# Mutations at the interface of a nanobody and a DUF4279 protein

The target was a DUF4279 domain-containing protein from Planctomycetia.

Target sequence: MESSYANTDFDLRSSKPFDVLNAELSDACCILHYAESKDGTWSASYEADRLNDSATNDILAFIGVLDRLTEVAKQQLIECTTRDFNVGVNCWDTWGYNIGLSASTVSAVANVGCSISFTLYPMREPDGTPKIDEDGG

Starting nanobody, numbered sequentially along the chain: DVQLQESGGGLVQAGGSLRLSCAASGSDLEDLVTGWWRQAPGKEREFVARIDNGFHAELADSVKGRFTISIDSAENTLALQMNRLKPEDTAVYYCFAEAGTIYWGQGTQVTVSS

The predicted pose of the binder on its target:
Amino acid sequence: MESSYANTDFDLRSSKPFDVLNAELSDACCILHYAESKDGTWSASYEADRLNDSATNDILAFIGVLDRLTEVAKQQLIECTTRDFNVGVNCWDTWGYNIGLSASTVSAVANVGCSISFTLYPMREPDGTPKIDEDGG
Amino acid sequence: DVQLQESGGGLVQAGGSLRLSCAASGSDLEDLVTGWWRQAPGKEREFVARIDNGFHAELADSVKGRFTISIDSAENTLALQMNRLKPEDTAVYYCFAEAGTIYWGQGTQVTVSS
């Protein structure tokens, strides 16, 4: 098995609900969740409808969606305390996996007031259980 | 120890919707990695969806745009909303929670007829 780019999610957190923003993002993207947490904060995650094979392309496609939001939705976006592009990687037992973002992509993310983070998914058995630190398939 | 119990499965026609629930005891689901796997007859179990610490979510490509995952923190239940169901969604659906080790529910049957 080889390490690979998994996806990029756009993650939001806010101290209050953002129903208009969520409705517009759900119409334009694949919604993963939108819910209130036990501490009263609201969170959501989204992905672009069609994943490209790179983080750069997925991020730029999503920024295009953000540019087309209505003014009410843009205001709700600005009020979020977290606006993050989370780049996911499926990790396997290879030498390494190089995943990078171009300067123009990093600049585009900063210009819309968002951050970038990474999630590294460890190897799992086919049934979803954690792989013990051994050779694996 | 975490105990998980699924409900909400059943028979539904293609294009229909179901909402699966997974009630948890022994730990707060929002503090865990929780989610759903499914197993169709004669196939290996496959990933459906997960939500990490009530915040970051991931869904399998085959269900994106049709399924959503959420946690009701007041009831400590994990939900899977399944819309535009297809016959290929027919499977036993298992919820899981990871707290040091992985805990599974007993499963709930979803059958989608054409």

All structures and binding effects described here were computed rather than measured.

## CDR1 and CDR2

Round 1 introduced E30S, D31Q, H56Y and A57L into the starting binder, the first reference. E30 and D31 had engaged target K38, H56 had hydrogen-bonded to target D9, D11, N86 and Y121, and A57 had rested on target L32 and H33. The variant was predicted to lose much of its affinity. It could not be placed reliably, perhaps because the acids near target K38 and the polar contacts of H56 were disturbed together.

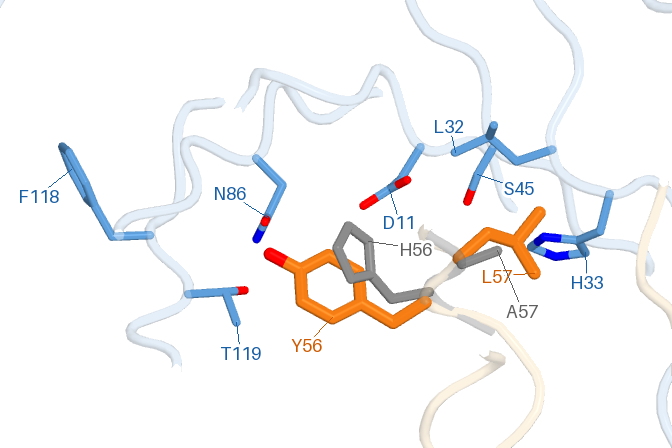
H56Y and A57L overlaid on the earlier pose near target D11, L32, H33 and N86, with old side chains gray, new ones orange and target residues blue. These views use one predicted model apiece and draw its polar contacts as dashes; some don't hold up in repeat predictions, and the text doesn't count them.

Round 2 combined E30L and E58L. The former glutamate had touched target S37 and K38, and the latter had hydrogen-bonded to target Y121. With these mutations, the modelled interaction was greatly reinforced, and both entered the reference. The pose shifted: L30 lay against target H33 and L58 against target Y121, while binder D28 lost its salt bridge to target K38. Leucine probably covered these rings without the cost of shedding water from a charged group, although neither mutation was tested alone.

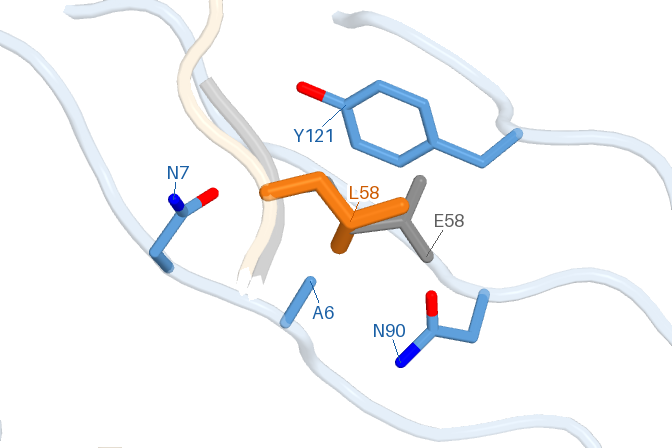
E58L near target N90 and Y121, with the old binder overlaid on the new pose.

Round 3 applied L30E, N53P, G54I and L58E. Besides the leucine contacts, these positions had supplied a marginal touch from N53 and a backbone hydrogen bond from G54, both to target H33. In our computational screen, the set was predicted to weaken binding severely. No dependable pose emerged. Restoring the glutamates presumably undid the previous gain, and proline and isoleucine may have strained CDR2.

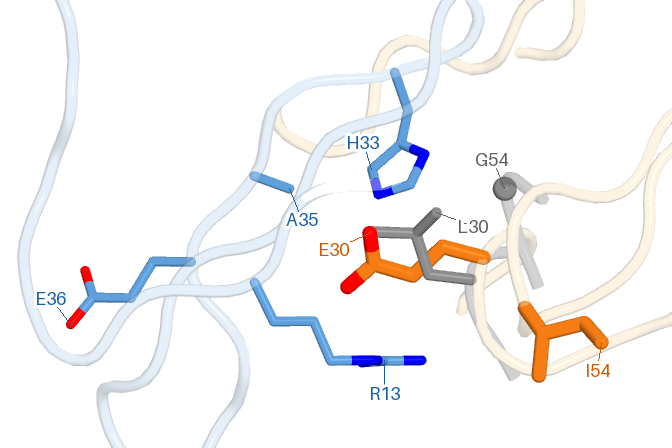
L30E and G54I overlaid on the earlier pose near target R13, H33 and A35.

Round 4 tested D31R and A57P. D31 had formed a salt bridge with target K38, while A57 touched target L32 and bonded through its backbone to target N7 and D9. Predicted binding afterwards was sharply reduced, and the pose was uncertain. Either mutation could account for this, since arginine would repel the lysine and proline lacks a backbone hydrogen to donate.

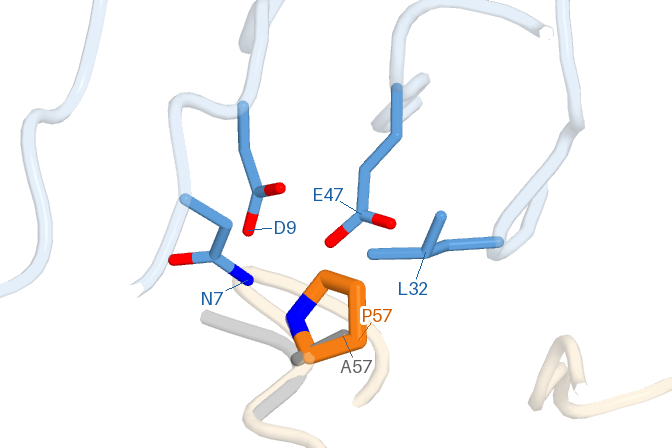
A57P overlaid on the earlier pose near target N7, D9 and L32.

Round 5 paired G54A with A57Y, enlarging the small residues whose backbones had bonded to target H33 and to target N7 and D9, respectively. This variant was expected to lose affinity heavily. It had no well-defined position on the target, possibly because the added bulk hindered the close approach of the backbone.

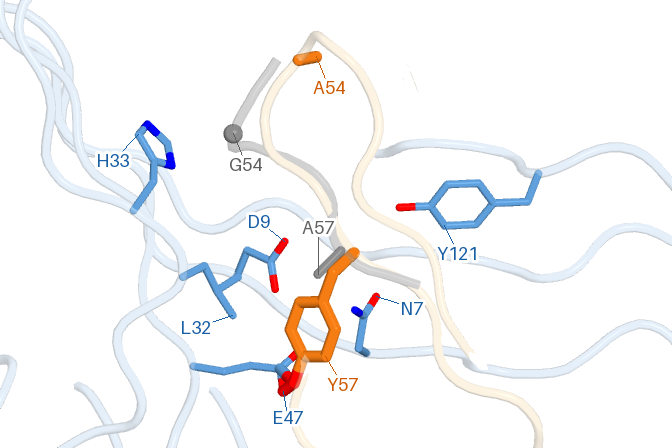
A57Y and G54A near target N7, D9, L32 and H33.

## CDR2 and the surface around target Y121 and R124

Round 6 brought R50E, I51L, A57D and, in CDR3, I102F. R50 had lain against target Y121, I51 and A57 had touched target L32, and I102 had only grazed target G128. Owing to this set, the predicted interaction was reinforced, and all four mutations were carried forward.

E50 formed a salt bridge with target R124, plausibly a better partner for it than another arginine. D57 kept the backbone bonds and added a hydrogen bond to target N7, despite lying near the like charges of target D9 and E47. Binder L51 still touched target L32, F102 made no stable contact, and H56 stopped packing against target N86. The new polar bonds were a likely source of the gain, but neither was isolated.

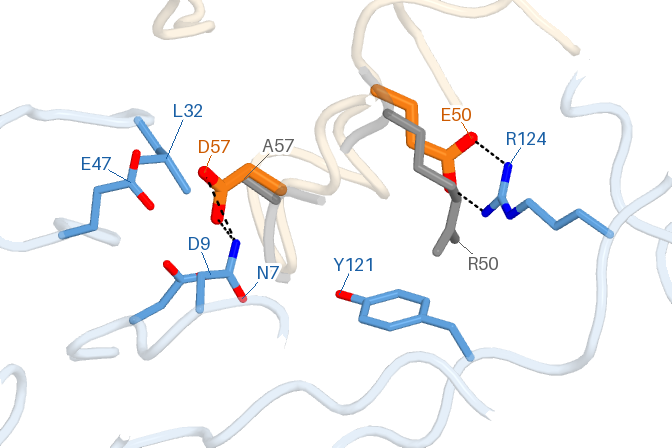
A57D and R50E near target N7, D9, Y121 and R124.

Round 7 made L51Y and D57A in the binder. Both old residues had touched target L32, and D57 had also bonded to target N7 and D9. The calculations indicated that the pair would weaken binding. Y51 gained hydrogen bonds to target H33 and S45, but the pose shifted, G54 lost its bond to target H33, and F55 left target D11 and R13. A57 kept only its backbone bonds. The new contacts apparently did not repay those lost.

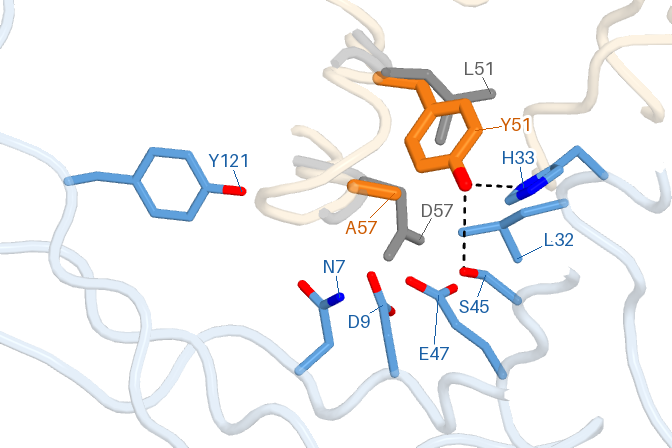
D57A and L51Y near target N7, L32, H33 and S45.

Round 8 combined E50R, H56F, D57A and L58T. E50 had paired with target R124, D57 had bonded to target N7 and D9, and the H56 backbone and L58 side chain had met target Y121. Computed binding after these changes fell steeply, leaving no trustworthy pose. Charge reversal near target R124 and poorer coverage of Y121 may both have contributed.

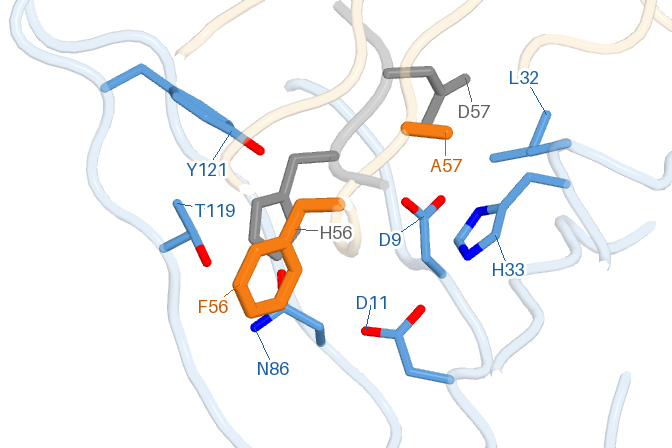
D57A and H56F near target D9, D11, N86 and Y121.

Round 9 examined G54M and D57H, again at the residues bonded to target H33 and to target N7 and D9. The variant lost affinity in the prediction. H57 retained the backbone bonds and added a hydrogen bond to target D9, so a larger residue could be accommodated there. M54, however, found no lasting contact, L30 moved from target H33 to A35, and F55 left target D11 and R13. These losses suggested that the segment around position 54 had been displaced.

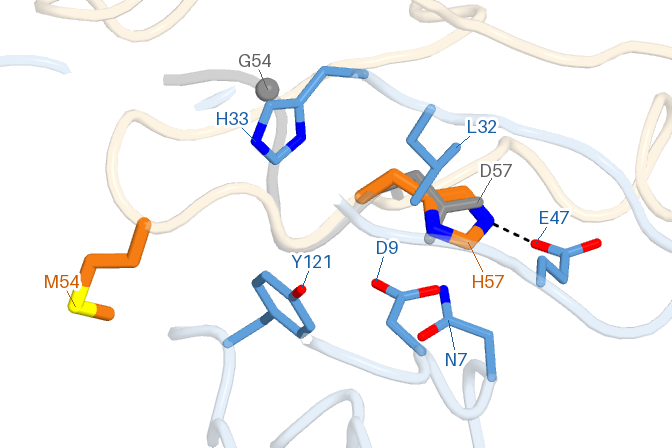
D57H and G54M near target N7, D9, H33 and E47.

Round 10 introduced L30D, G54N, L58Y and F102I. L30 and G54 had contacted target H33, L58 had covered target Y121, and F102 had lacked a stable partner. These mutations badly undermined the modelled interaction, and the binder could not be positioned with confidence. A charge at 30 and a larger ring at 58 may have spoiled the leucine contacts, though G54N was also a possible cause.

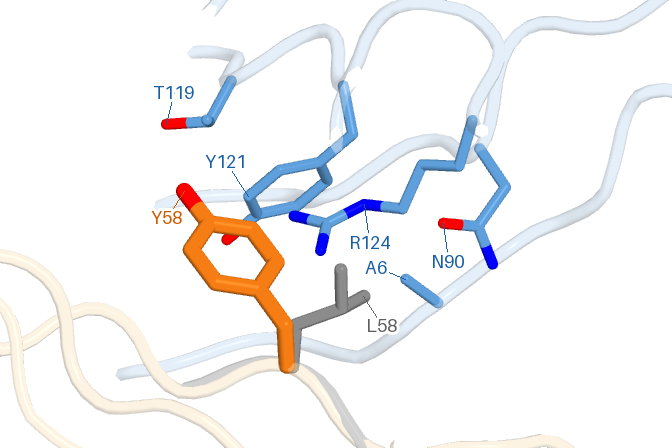
L58Y overlaid on the earlier pose near target N90, Y121 and R124.

Round 11 tested E50R, N53R, L58F and F102L. E50 and L58 had engaged target R124 and Y121, whereas N53 and F102 had made little or no contact. Our screen predicted much weaker binding. The salt bridge disappeared, R50 only brushed target Y121, F58 scarcely reached target N90, and H56 lost its backbone bond to Y121. R53 and L102 added nothing substantial. The binder seemed to have lost its hold on this patch.

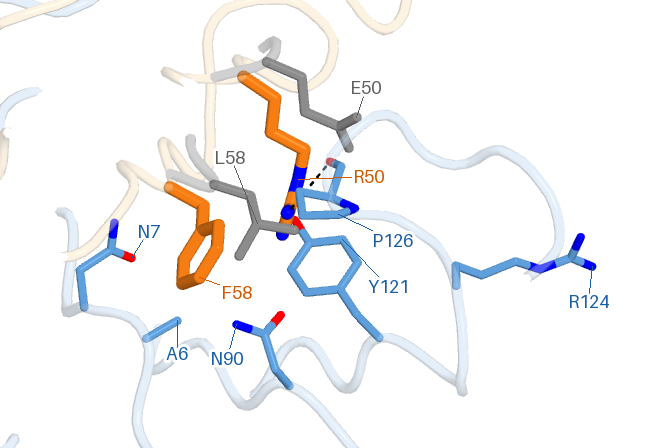
L58F and E50R near target N90, Y121 and R124.

## Binder positions 54 to 57 and the target strands

Round 12 applied L51I, G54L, F55M and D57E to the binder. F55 had packed against target D11, R13, H33, S43 and S45, with G54 bonded to H33 and positions 51 and 57 touching target L32. Predicted binding was then greatly reduced, with no reliable pose. Flexible methionine may have covered the strands less well than a flat ring, but the other mutations confounded this reading.

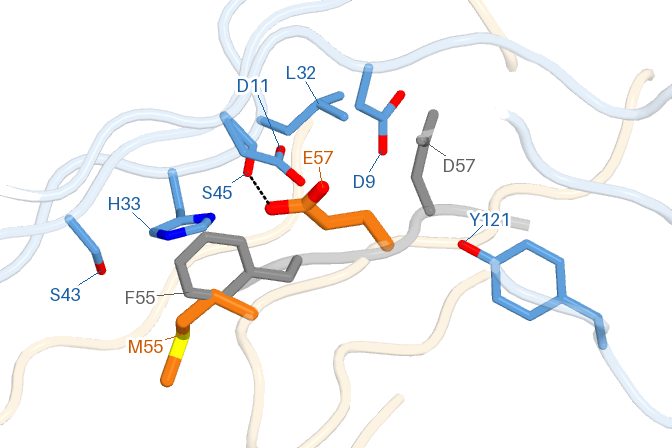
D57E and F55M near target D9, D11, H33 and S45.

Round 13 paired G54P and F55L, replacing the glycine bonded to target H33 and the ring beside it. The variant was predicted to suffer a large loss of affinity. Its placement was unresolved. Proline would restrict the backbone, and leucine probably could not span the surface that phenylalanine had covered.

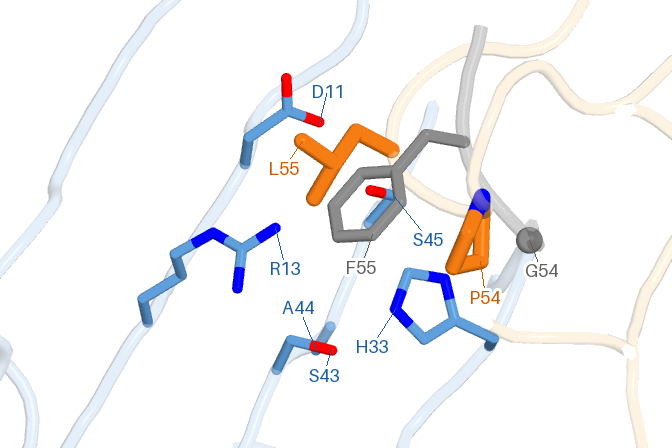
F55L and G54P near target D11, R13, H33 and S43.

Round 14 combined E50Y, F55L, H56Y and D57Y. The old residues had supplied the salt bridge to target R124, the ring packing around target H33, and bonds to target Y121, N7 and D9. In consequence, the computed interaction was severely undermined. No convincing pose remained, and with so much of CDR2 altered, no single cause could be identified.

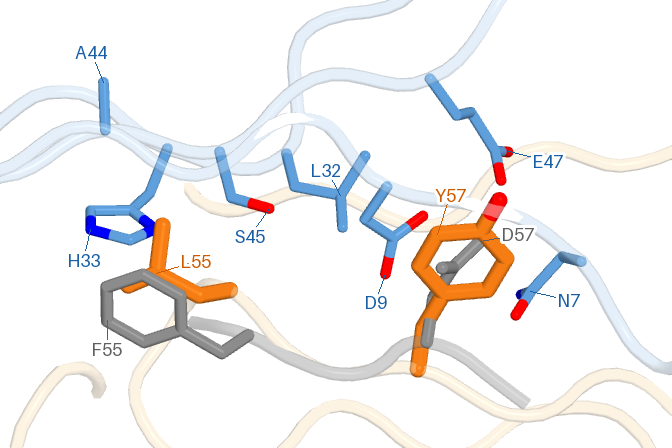
D57Y and F55L overlaid on the earlier pose near target N7, D9, L32 and H33.

Round 15 made F55D and D57Y, at the ring lying on target D11 and R13 and the aspartate bonded to target N7. The screen indicated that binding would weaken drastically, and it gave no settled pose. Aspartate at 55 would forfeit the broad packing and might be repelled by target D11, while tyrosine might crowd position 57.

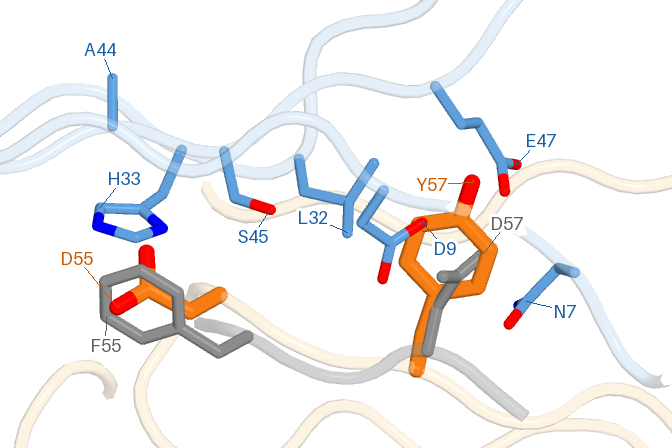
D57Y and F55D overlaid on the earlier pose near target D9, H33 and S45.

Round 16 introduced D31S, G54S, D57T and L58V, whose predecessors had engaged target K38, H33, N7 and Y121, respectively. Expected binding after these mutations was far lower, and the pose was indeterminate. Serine could not preserve the salt bridge at 31, and the shorter valine may have fallen short of the tyrosine.

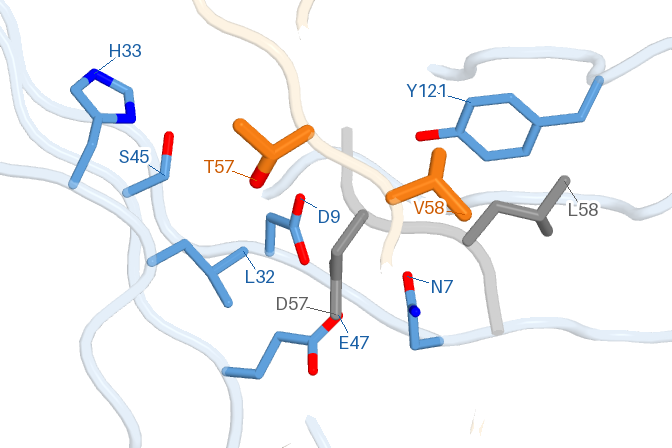
D57T and L58V near target N7, D9, L32 and Y121.

Round 17 tested N53Q and G54S, where N53 had grazed target H33 and G54 had bonded to it. This variant lost much of its predicted affinity. Q53 had no stable partner, and S54 barely reached target S45. As in round 9, L30 moved from target H33 to A35, and F55 left target D11 and R13. The recurrence suggested that even a small side chain at 54 unsettled the neighbouring contacts.

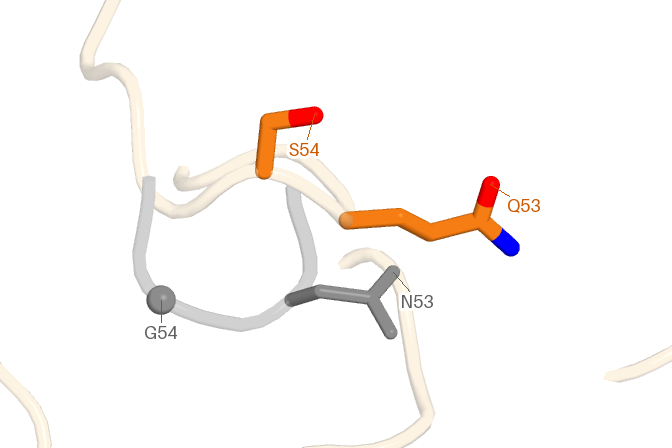
G54S and N53Q, with the old binder overlaid on the new pose.

## What the target favors in a binder

The best design was the reference from round 6, carrying E30L, R50E, I51L, A57D, E58L and I102F. Its interface was modelled confidently, and its predicted binding was far stronger than at the start.

Final sequence: DVQLQESGGGLVQAGGSLRLSCAASGSDLLDLVTGWWRQAPGKEREFVAELDNGFHDLLADSVKGRFTISIDSAENTLALQMNRLKPEDTAVYYCFAEAGTFYWGQGTQVTVSS

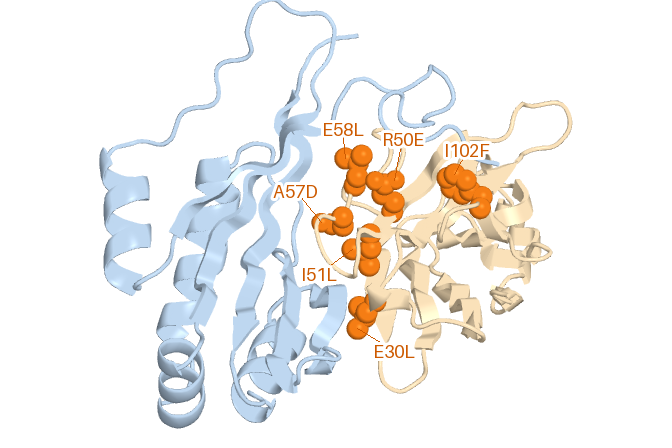
The final complex, with the target pale blue, the binder pale orange and side chains differing from the start shown as orange spheres.

The predictions favored an interface centred on CDR2, with glycine at 54 beside target H33, phenylalanine at 55 across the strands, and backbone bonds from H56 and D57. They favored leucines at binder positions 30, 51 and 58, against target H33, L32 and Y121, and acids at 31 and 50, opposite target K38 and R124. Aspartate at 57 suited target N7 despite nearby negative charge, while F102 had no evident role. Unmutated framework residues, including W37, K64 and I71, extended the interface.

The predictions argued against replacing G54 or F55, placing proline in CDR2, using aromatic residues at 51 or 58, and setting positive charge opposite target K38 or R124. Because every round changed several positions, these preferences remain inferences from combinations.